# Side-chain changes in a nanobody modelled against gluconolactonase

The starting design is a 125-residue nanobody that sits against gluconolactonase from *Zymomonas mobilis*, engaging mainly the target's loops with all three of its complementarity-determining regions (CDRs). All structures and outcomes here are computational predictions, and none has been measured.

Target sequence: NGSTIGKITKFSPRLDAILDVSTPIEVIASDIQWSEGPVWVKNGNFLLFSDPPANIMRKWTPDAGVSIFLKPSGHAEPIPAGQFREPGSNGMKVGPDGKIWVADSGTRAIMKVDPVTRQRSVVVDNYKGKRFNSPNDLFFSKSGAVYFTDPPYGLTNLDESDIKEMNYNGVFRLSPDGRLDLIEAGLSRPNGLALSPDETKLYVSNSDRASPNIWVYSLDSNGLPTSRTLLRNFRKEYFDQGLAGLPDGMNIDKQGNLFASAPGGIYIFAPDGECLGLISGNPGQPLSNCCFGEKGQTLFISASHNVVRVRTKTFG

Starting design: QVQLQESGGGLVQPGSSLRLSCAASGFTFSNYWMHWVRQAPGKGPEWVSVISYSGSTTNYATSVKGRFSISRDNPSKTLYLQMNSLRPEDSAVYYCARESGYDRYEEGDYTFDYRGQGTQVTVSS

Co-folded model of the target and the binder:
């Protein structure tokens, strides 16, 4: 700890408005089995992140370093033998109610956590009477709707899990009034997602090496997809270059620049789709997700066994 | 040159204990997550256990959890596996392995770039 990793690669001079390529990628946490789902909790100034295979939600502050926030973070102990690869929590966001909303892979639900009492409650755990697979990530609209993904990564044997009830891996939208819509059922591995600031676009990653894509959905005035286009396919990066990772978590800054995990690290895309730069870990080290924190100019990145941070010129 | 050398295997009866050791050289041992993997005759490799850089995080395959304990001593560059309550199905060649990649997207999440020659554990009545 206190060390740095990786490097930042500039693909466009437009990156210069976003971050300095000489900025260190600073390690702030180590000894994490698989870091995921970082979220900055502004009220209290701390980072939370998930360790899904360990079933722990961890807290970081500069003064105290890493501590346990919740254990278990997901599925109650004991874990049923042979059913879960990742019994813990995964993606997290601060909701409009000030609580931590959690894509809880092991509980197979969207959950809420009170950041003061640390009490957990279910928001939604099924669609039309069938349990979710293992929710992975989520993102709020300004109106308080939440989009989330439901790949099988928490379940032993993935799509072939004995406990999987749906024959698809969905992307869902839960409206503020409680209506739940299945908005995409055709992706093999829906994972990270983000909304453009004007909410006309929903970005969704697919973590499948056969189809390692980031998709852009155009949204209607009800927040529902009307069409989709391909932002980027990463087969070359994965197969030809052997870069670590697959399309995974993402976040967006106030200018609409997308920070998206894919083979090689966190890619930075301008709103027009131009790829501006890449934040990479060490060789073989995937960077799975990210969030903005502190005063909006720190990008926290989950980096396999580590959590790292990068100072930005842009605001998240 | 990276070297990993396992020892401590043997022939034992069910219910016995064994402690395996793995001596590491040729790399900065404390910079790597280390694993135990086993392979029984006619079967593919089976992941057994993992330990973090400092030893503070460990995890185990369901088949061995509660019976096996992984540990490390970074000053002596040695990895250990304490095996208690051994069963005939634990019979295998046990390898220590250095993690080169860790990926949660597919079955078989870990990638190893080096492993030792292995040590034979045989549990029979």
């Amino acid at each position: 700890n206190g060390s740095t990793i990786g490097k930042i690669t500039k693909f466009s001079p437009r990156l210069d408005a976003i971050l300095d390529v000489s900025t260190p990628i600073e390690v702030i946490a180590s000894d994490i089995q698989w870091s995921e789902g970082p979220v900055w909790v502004k009220n209290g100034n701390f980072l939370l992140f998930s360790d899904p295979p360990a079933n722990i939600m961890r807290k970081w502050t500069p003064d105290a370093g890493v501590s346990i926030f919740l254990k278990p973070s997901g599925h109650a102990e004991p874990i049923p033998a042979g059913q879960f690869r990742e019994p813990g929590s995964n993606g997290m966001k601060v909701g409009p109610d000030g609580k931590i909303w959690v894509a809880d892979s092991g509980t197979r639900a969207i959950m809420k956590v009170d950041p003061v009492t640390r009490q957990r409650s279910v928001v939604v755990d099924n669609y039309k009477g069938k349990r979710f697979n293992s929710p992975n990530d989520l993102f709020f609209s300004k109106s308080g709707a939440v989009y989330f993904t439901d790949p099988p990564y928490g379940l032993t044997n993935l799509d072939e899990s004995d406990i999987k009830e749906m024959n698809y891996n969905g992307v869902f939208r839960l409206s503020p009034d409680g209506r739940l819509d299945l908005i995409e059922a055709g992706l093999s591995r829906p994972n990270g997602l983000a909304l453009s600031p004007d909410e006309t676009k929903l970005y969704v990653s697919n973590s499948d090496r056969a189809s390692p894509n980031i998709w852009v959905y155009s949204l209607d005035s009800n927040g529902l997809p009307t069409s989709r286009t391909l932002l980027r396919n990463f087969r070359k990066e994965y197969f030809d270059q052997g870069l670590a990772g697959l399309p995974d978590g993402m976040n967006i800054d106030k200018q609409g620049n997308l920070f998206a995990s894919a083979p090689g690290g966190i890619y930075i895309f301008a709103p027009d789709g131009e790829c501006l730069g890449l934040i990479s870990g060490n060789p073989g080290q995937p960077l799975s997700n990210c969030c903005f924190g502190e005063k909006g100019q720190t990008l926290f990145i989950s980096a396999s066994h580590n959590v790292v941070r990068v100072r930005t010129k842009t605001f998240g | 040159q990276v070297q990993l050398q396992e020892s401590g295997g043997g022939l034992v009866q069910p219910g016995s204990s064994l402690r395996l050791s793995c001596a590491a050289s040729g790399f900065t041992f404390s910079n790597y997550w280390m694993h135990w993997v086993r392979q029984a005759p006619g079967k593919g490799p089976e992941w057994v256990s993992v330990i973090s850089y400092s030893g503070s995080t460990t995890n185990y395959a369901t088949s061995v959890k509660g019976r096996f304990s992984i540990s490390r001593d970074n000053p002596s560059k040695t990895l250990y596996l304490q095996m208690n309550s051994l069963r005939p199905e634990d019979s295998a060649v046990y390898y220590c392995a250095r993690e080169s990649g860790y990926d949660r997207y597919e079955e078989g999440d870990y990638t190893f770039d080096y492993r030792g020659q292995g040590t034979q554990v045989t549990v029979s009545s």

Residues are numbered sequentially along each chain, not by an antibody scheme. In CDR1, Trp33 rests against target Asp31, Ile32, Gln33 and His305, while CDR2 surrounds target Asp31 with hydrogen bonds. In CDR3, Glu99 hydrogen-bonds to target His305, Arg104 and Asp109 form salt bridges with target Glu86 and Arg85 respectively, and Tyr105 reaches target Asp248. Each variant alters the working design, meaning the best binder so far, and is compared with it.

## 1. Trp33→Tyr + Arg104→Val + Glu106→Trp

Trp33→Tyr + Arg104→Val + Glu106→Trp produces a large predicted loss, and the starting design is retained. The binder can no longer be placed reliably, so its new contacts are unknown. A smaller ring beside target His305 and the removal of the charge that paired with target Glu86 are plausible causes, but the changes cannot be separated.

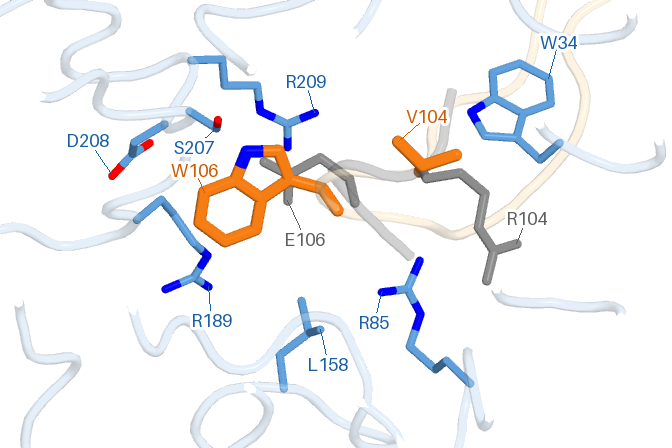
Arg104→Val + Glu106→Trp near target Trp34, Arg85 and Arg209, with old side chains in gray, new ones in orange and target residues in blue. Here and below, any dashes link polar atoms that lie close in one sampled model; some don't hold up in repeat predictions, and the text doesn't count them.

## 2. Asn31→Ser + Thr57→Ser + Glu107→Leu + Asp109→Ser

With Asn31→Ser + Thr57→Ser + Glu107→Leu + Asp109→Ser the modelled interface improves, and this becomes the working design. The local contacts do not explain why. Binder position 31 has no stable partner before or after, position 57 loses its hydrogen bond to the backbone of target Asp31, Leu107 only grazes target Arg85, and position 109 gives up its salt bridge. Elsewhere, binder Arg104 gains a salt bridge with target Asp248, so shedding acidic side chains may let CDR3 settle differently.

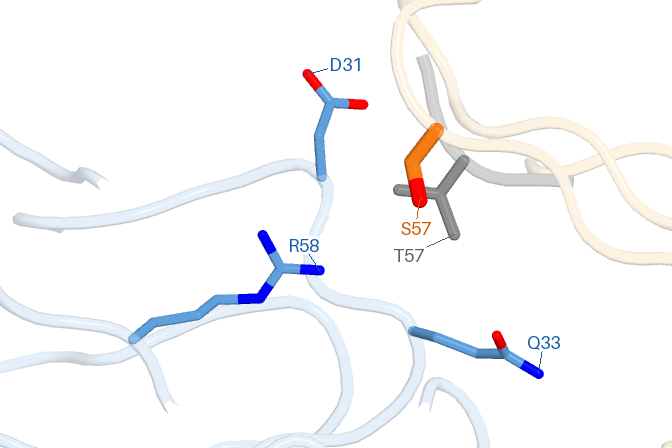
Thr57→Ser with target Asp31, Gln33 and Arg58.

## 3. Val50→Ile + Tyr102→Arg + Leu107→Ser

Val50→Ile + Tyr102→Arg + Leu107→Ser is probably disfavored by the calculation and is set aside. Binder Ile50 now reaches target Gln33, and Ser107 has no lasting contact. Position 102 trades aromatic packing against target Trp34 for a hydrogen bond to the backbone of target Tyr238. Meanwhile, binder Arg104 loses target Asp248 and lies near the like-charged target Arg85, suggesting a less comfortable fit for CDR3.

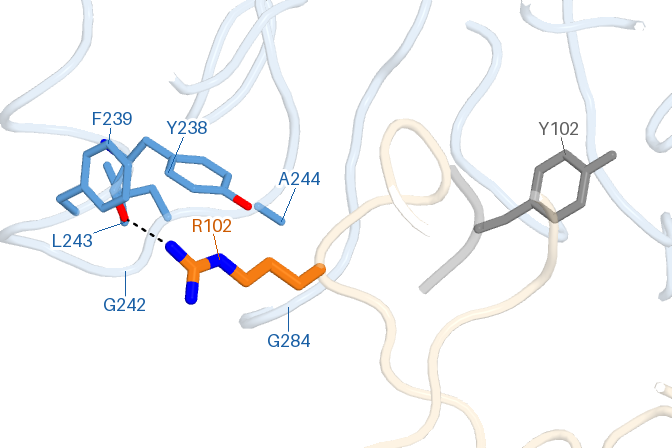
Tyr102→Arg near target Tyr238 and Phe239, with the old binder superimposed on the new pose.

## 4. Trp33→Gln + Glu99→Ser + Tyr105→Ser

Under Trp33→Gln + Glu99→Ser + Tyr105→Ser the modelled interface deteriorates sharply, and the working design stands. No dependable binding orientation emerges. Previously, binder Trp33 and Glu99 both touched target His305, while binder Tyr105 lay among target Tyr153, Ser207, Gly245 and Leu246 and hydrogen-bonded to target Asp248. The smaller polar replacements presumably leave both patches poorly filled.

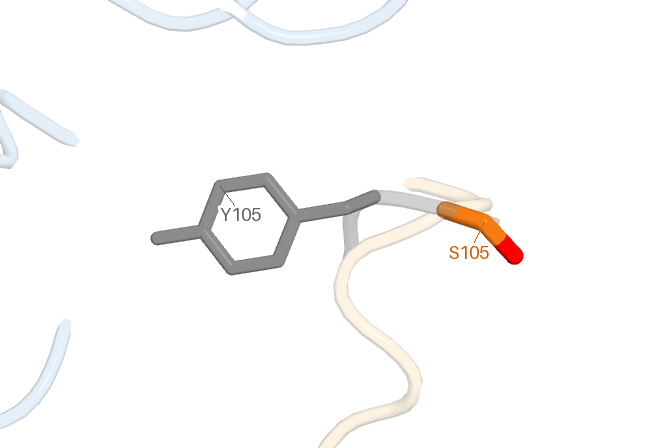
Tyr105→Ser, with the old binder superimposed on the new pose and no target residue near enough to draw.

## 5. Ser52→Lys + Tyr53→Arg + Tyr110→Thr

Ser52→Lys + Tyr53→Arg + Tyr110→Thr is strongly disfavored by the calculation and is discarded. The binder's position becomes uncertain. Its Ser52 and the backbone of its Tyr53 had hydrogen-bonded to target Asp31, and its Tyr110 to target Gln33. Although lysine complements aspartate in charge, it may be too long for a site that serine fits closely, and threonine may lack the reach of tyrosine.

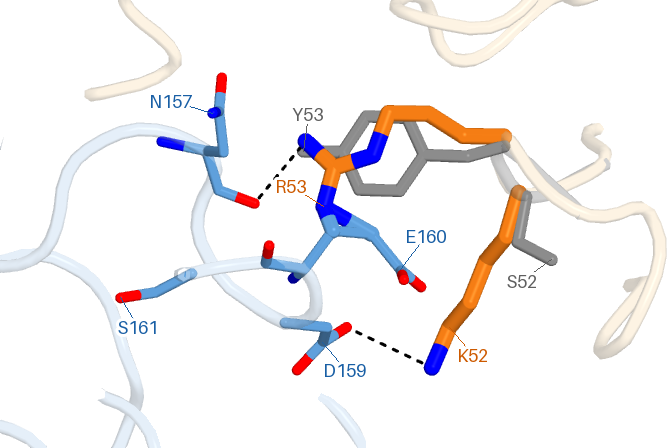
Ser52→Lys + Tyr53→Arg near target Asn157, Asp159 and Glu160, with the old binder overlaid on the new pose.

## 6. Val50→Ile + Glu106→Leu + Leu107→Ser

Val50→Ile + Glu106→Leu + Leu107→Ser brings a large predicted gain, and all three changes are carried forward. Binder Ile50 adds packing against target Gln33 that the shorter valine lacked. Binder Leu106 keeps contact with target Arg209 without placing a negative charge beside target Asp208. Position 107 still just brushes target Arg85, and binder Asn59 gains a hydrogen bond to the backbone of target Pro53.

Closer packing and relieved repulsion could both contribute. Variant 3 shares two of these changes, so the contrast lies in keeping binder Tyr102, introducing Leu106, or both.

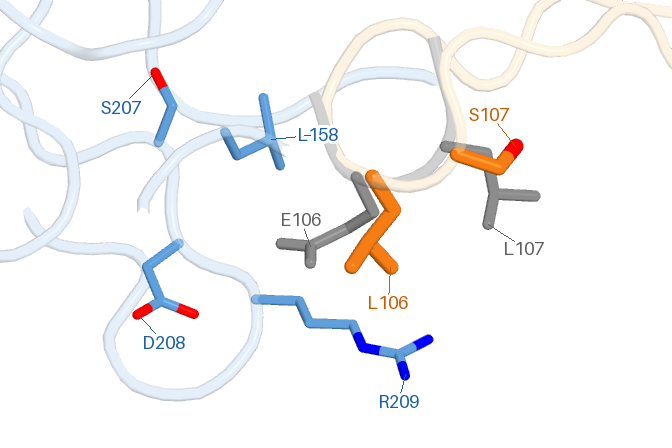
Glu106→Leu + Leu107→Ser with target Leu158, Ser207, Asp208 and Arg209.

## 7. Ser54→Thr

Ser54→Thr leaves the prediction essentially unchanged and is not adopted. Threonine preserves the backbone and hydroxyl hydrogen bonds to target Asp31 and adds some packing there, consistent with either small alcohol serving. Elsewhere, binder Lys65 gains a salt bridge with target Glu77, and binder Asn59 loses packing against target Gln33.

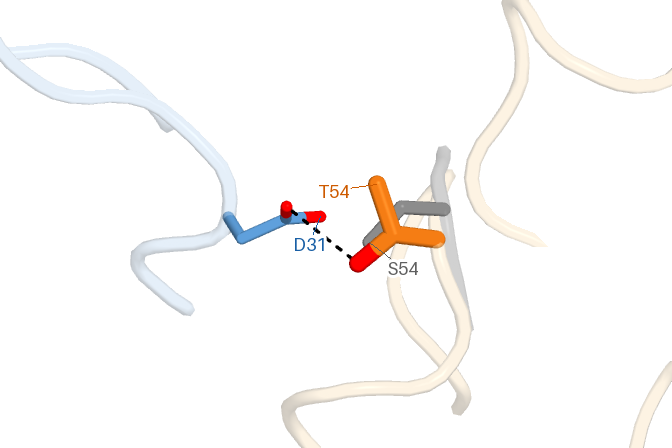
Ser54→Thr beside target Asp31.

## 8. Trp33→Lys + Glu99→Asp + Tyr102→Ile

For Trp33→Lys + Glu99→Asp + Tyr102→Ile the predicted loss is large, and the variant is dropped. The model finds no trustworthy placement. The changes remove the broad ring of binder Trp33, shorten the acid that reached target His305, and replace a tyrosine that leaned on target Trp34 and hydrogen-bonded to target Glu86. Any of these could matter.

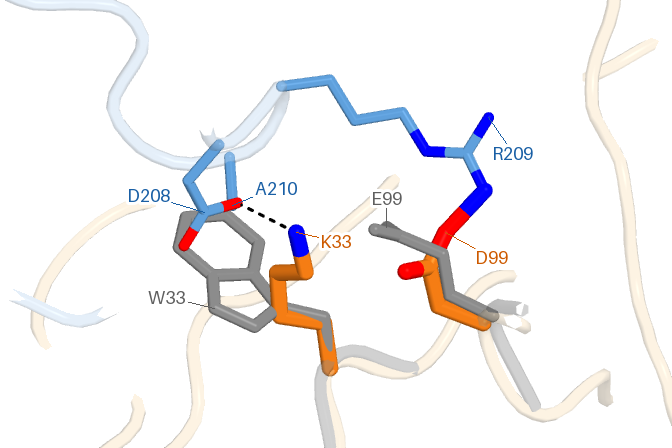
Trp33→Lys + Glu99→Asp near target Asp208, Arg209 and Ala210, with the old binder overlaid on the new pose.

## 9. Ser56→Glu + Leu106→Glu

Ser56→Glu + Leu106→Glu is about neutral in the calculation, so the working design is kept. Position 56, formerly in marginal contact, now puts a like charge near target Asp31, and binder Ser54 loses its backbone hydrogen bond there. Binder Glu106 again approaches target Asp208 while touching target Arg209. These seemingly unfavorable contacts are tolerated, which cautions against crediting Leu106 alone for variant 6.

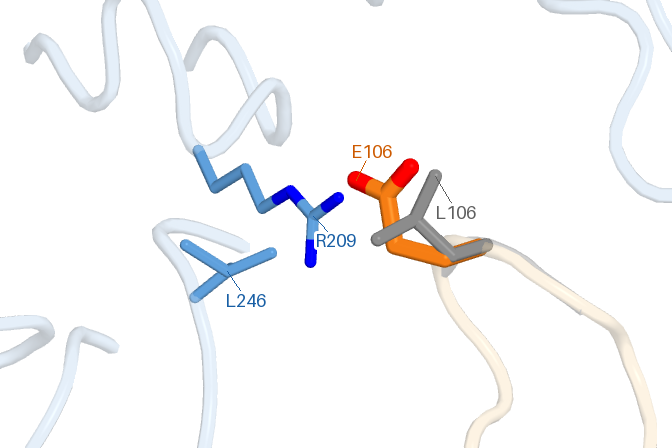
Leu106→Glu with target Arg209 and Leu246.

## 10. Tyr53→Arg

Tyr53→Arg yields a slight predicted gain and enters the working design. Its hydrogen bond to target Asp31 comes from the binder's backbone and survives the substitution. Binder Ser56 gains a hydrogen bond to the same aspartate, while binder Asn59 and Glu99 lose some packing. A positive charge may suit this acidic neighbor, although no salt bridge appears. The loss in variant 5 is therefore unlikely to stem from this arginine alone.

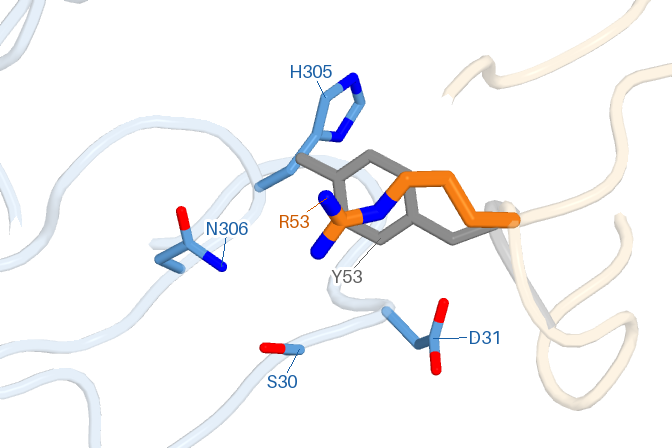
Tyr53→Arg with target Ser30, Asp31, His305 and Asn306.

## 11. Trp33→Ser + Ser107→Gln

After Trp33→Ser + Ser107→Gln the modelled interface deteriorates severely, and neither change is kept. The complex has no well-defined arrangement. Binder Ser107 had only skimmed target Arg85, whereas binder Trp33 covered target Asp31, Ile32, Gln33 and His305, so the missing indole ring is the likelier cause.

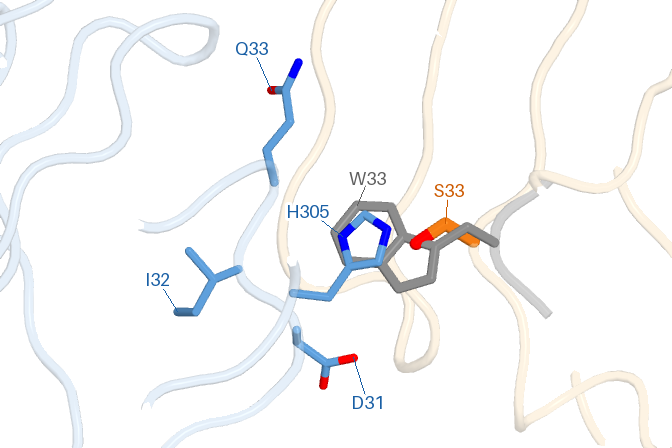
Trp33→Ser with target Asp31, Ile32, Gln33 and His305.

## 12. Trp33→Tyr + Arg53→Tyr + Leu106→Glu

Trp33→Tyr + Arg53→Tyr + Leu106→Glu is heavily disfavored by the calculation and goes no further. Binder Tyr33 still touches target Asp31 and His305 and hydrogen-bonds to the backbone of target Ile32, but packing against target Ile32 and Gln33 is lost. Binder Ser56 and Ser57 also lose their hydrogen bonds to target Asp31. New packing by binder Tyr53 and a salt bridge from binder Glu106 to target Arg209 do not compensate. Since the exchanges at positions 53 and 106 accompany little difference in variants 10 and 9, suspicion falls mainly on the loss of tryptophan.

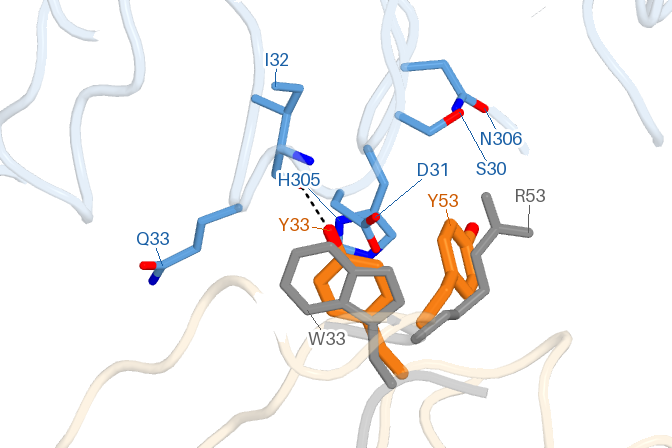
Trp33→Tyr + Arg53→Tyr with target Asp31, Ile32, Gln33 and His305.

## 13. Ser57→Tyr + Gly101→Ser + Leu106→Glu

With Ser57→Tyr + Gly101→Ser + Leu106→Glu the modelled interface holds roughly level, and the working design is unchanged. Binder Tyr57 replaces a hydrogen bond to the backbone of target Asp31 with one to target Gln33, and spreads over both residues and target Ala54. Position 101 remains without a stable contact, and binder Glu106 again neighbors target Asp208. Hydrogen bonds lost by binder Arg53, Ser54 and Asn59 may offset the added packing.

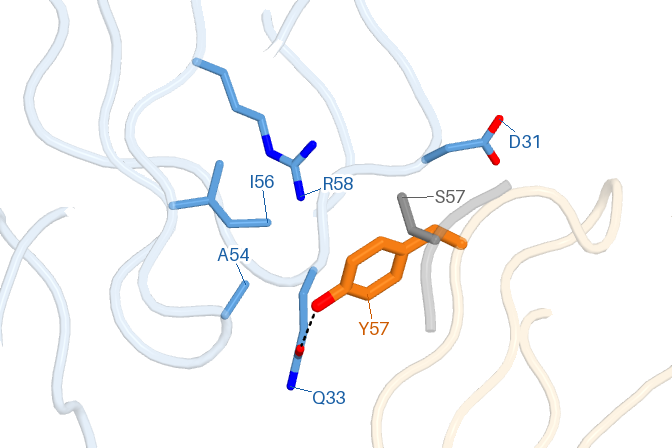
Ser57→Tyr with target Asp31, Gln33 and Ala54.

## 14. Asp103→Gln + Arg104→Glu

Asp103→Gln + Arg104→Glu gives a slight predicted loss and is not retained. Position 103 loses a glancing contact with target Arg85. Binder Arg104 had formed salt bridges with target Glu36, Glu86 and Asp248, a cluster that should repel glutamate. The binder shifts, and its Glu104 pairs with target Arg209 instead, which may explain why reversing the charge costs so little.

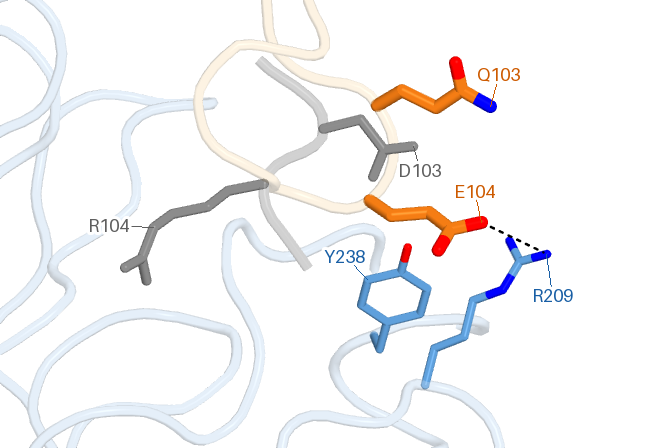
Asp103→Gln + Arg104→Glu near target Arg209 and Tyr238, with the old binder superimposed on the new pose.

## The resulting design and the target's preferences

Variant 10 is the best design overall, with a large predicted gain over the start and a confidently modelled interface. It carries Asn31→Ser + Val50→Ile + Tyr53→Arg + Thr57→Ser + Glu106→Leu + Glu107→Ser + Asp109→Ser.

Final design: QVQLQESGGGLVQPGSSLRLSCAASGFTFSSYWMHWVRQAPGKGPEWVSIISRSGSSTNYATSVKGRFSISRDNPSKTLYLQMNSLRPEDSAVYYCARESGYDRYLSGSYTFDYRGQGTQVTVSS

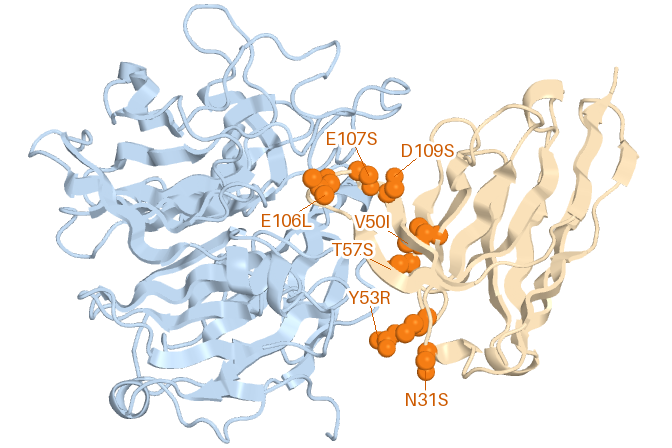
The final complex, with the target in pale blue, the binder in pale orange and side chains that differ from the start as orange spheres.

The predictions favor a binder that engages two patches. At the first, binder Trp33 covers target Asp31, Ile32, Gln33 and His305, while small hydroxyl side chains at binder positions 52, 54, 56 and 57 hydrogen-bond to target Asp31; the last three tolerate some variation. Hydrophobic packing from binder Ile50 and hydrogen bonds from its Asn59, Glu99 and Tyr110 complete the patch, and arginine is slightly preferred to tyrosine at position 53.

At the second patch, the favored CDR3 places aromatic Tyr102 against target Trp34, positive Arg104 in the acidic cluster, and Tyr105 where it can both pack and hydrogen-bond to target Asp248. Binder position 106 can meet target Arg209 with either leucine or glutamate.

Above all, the predictions argue against replacing binder Trp33: every variant that does so fares far worse, although none changes it alone. More tentatively, they discourage a long side chain at binder position 52, a shorter one at 99, and the loss of the tyrosines at 102, 105 and 110.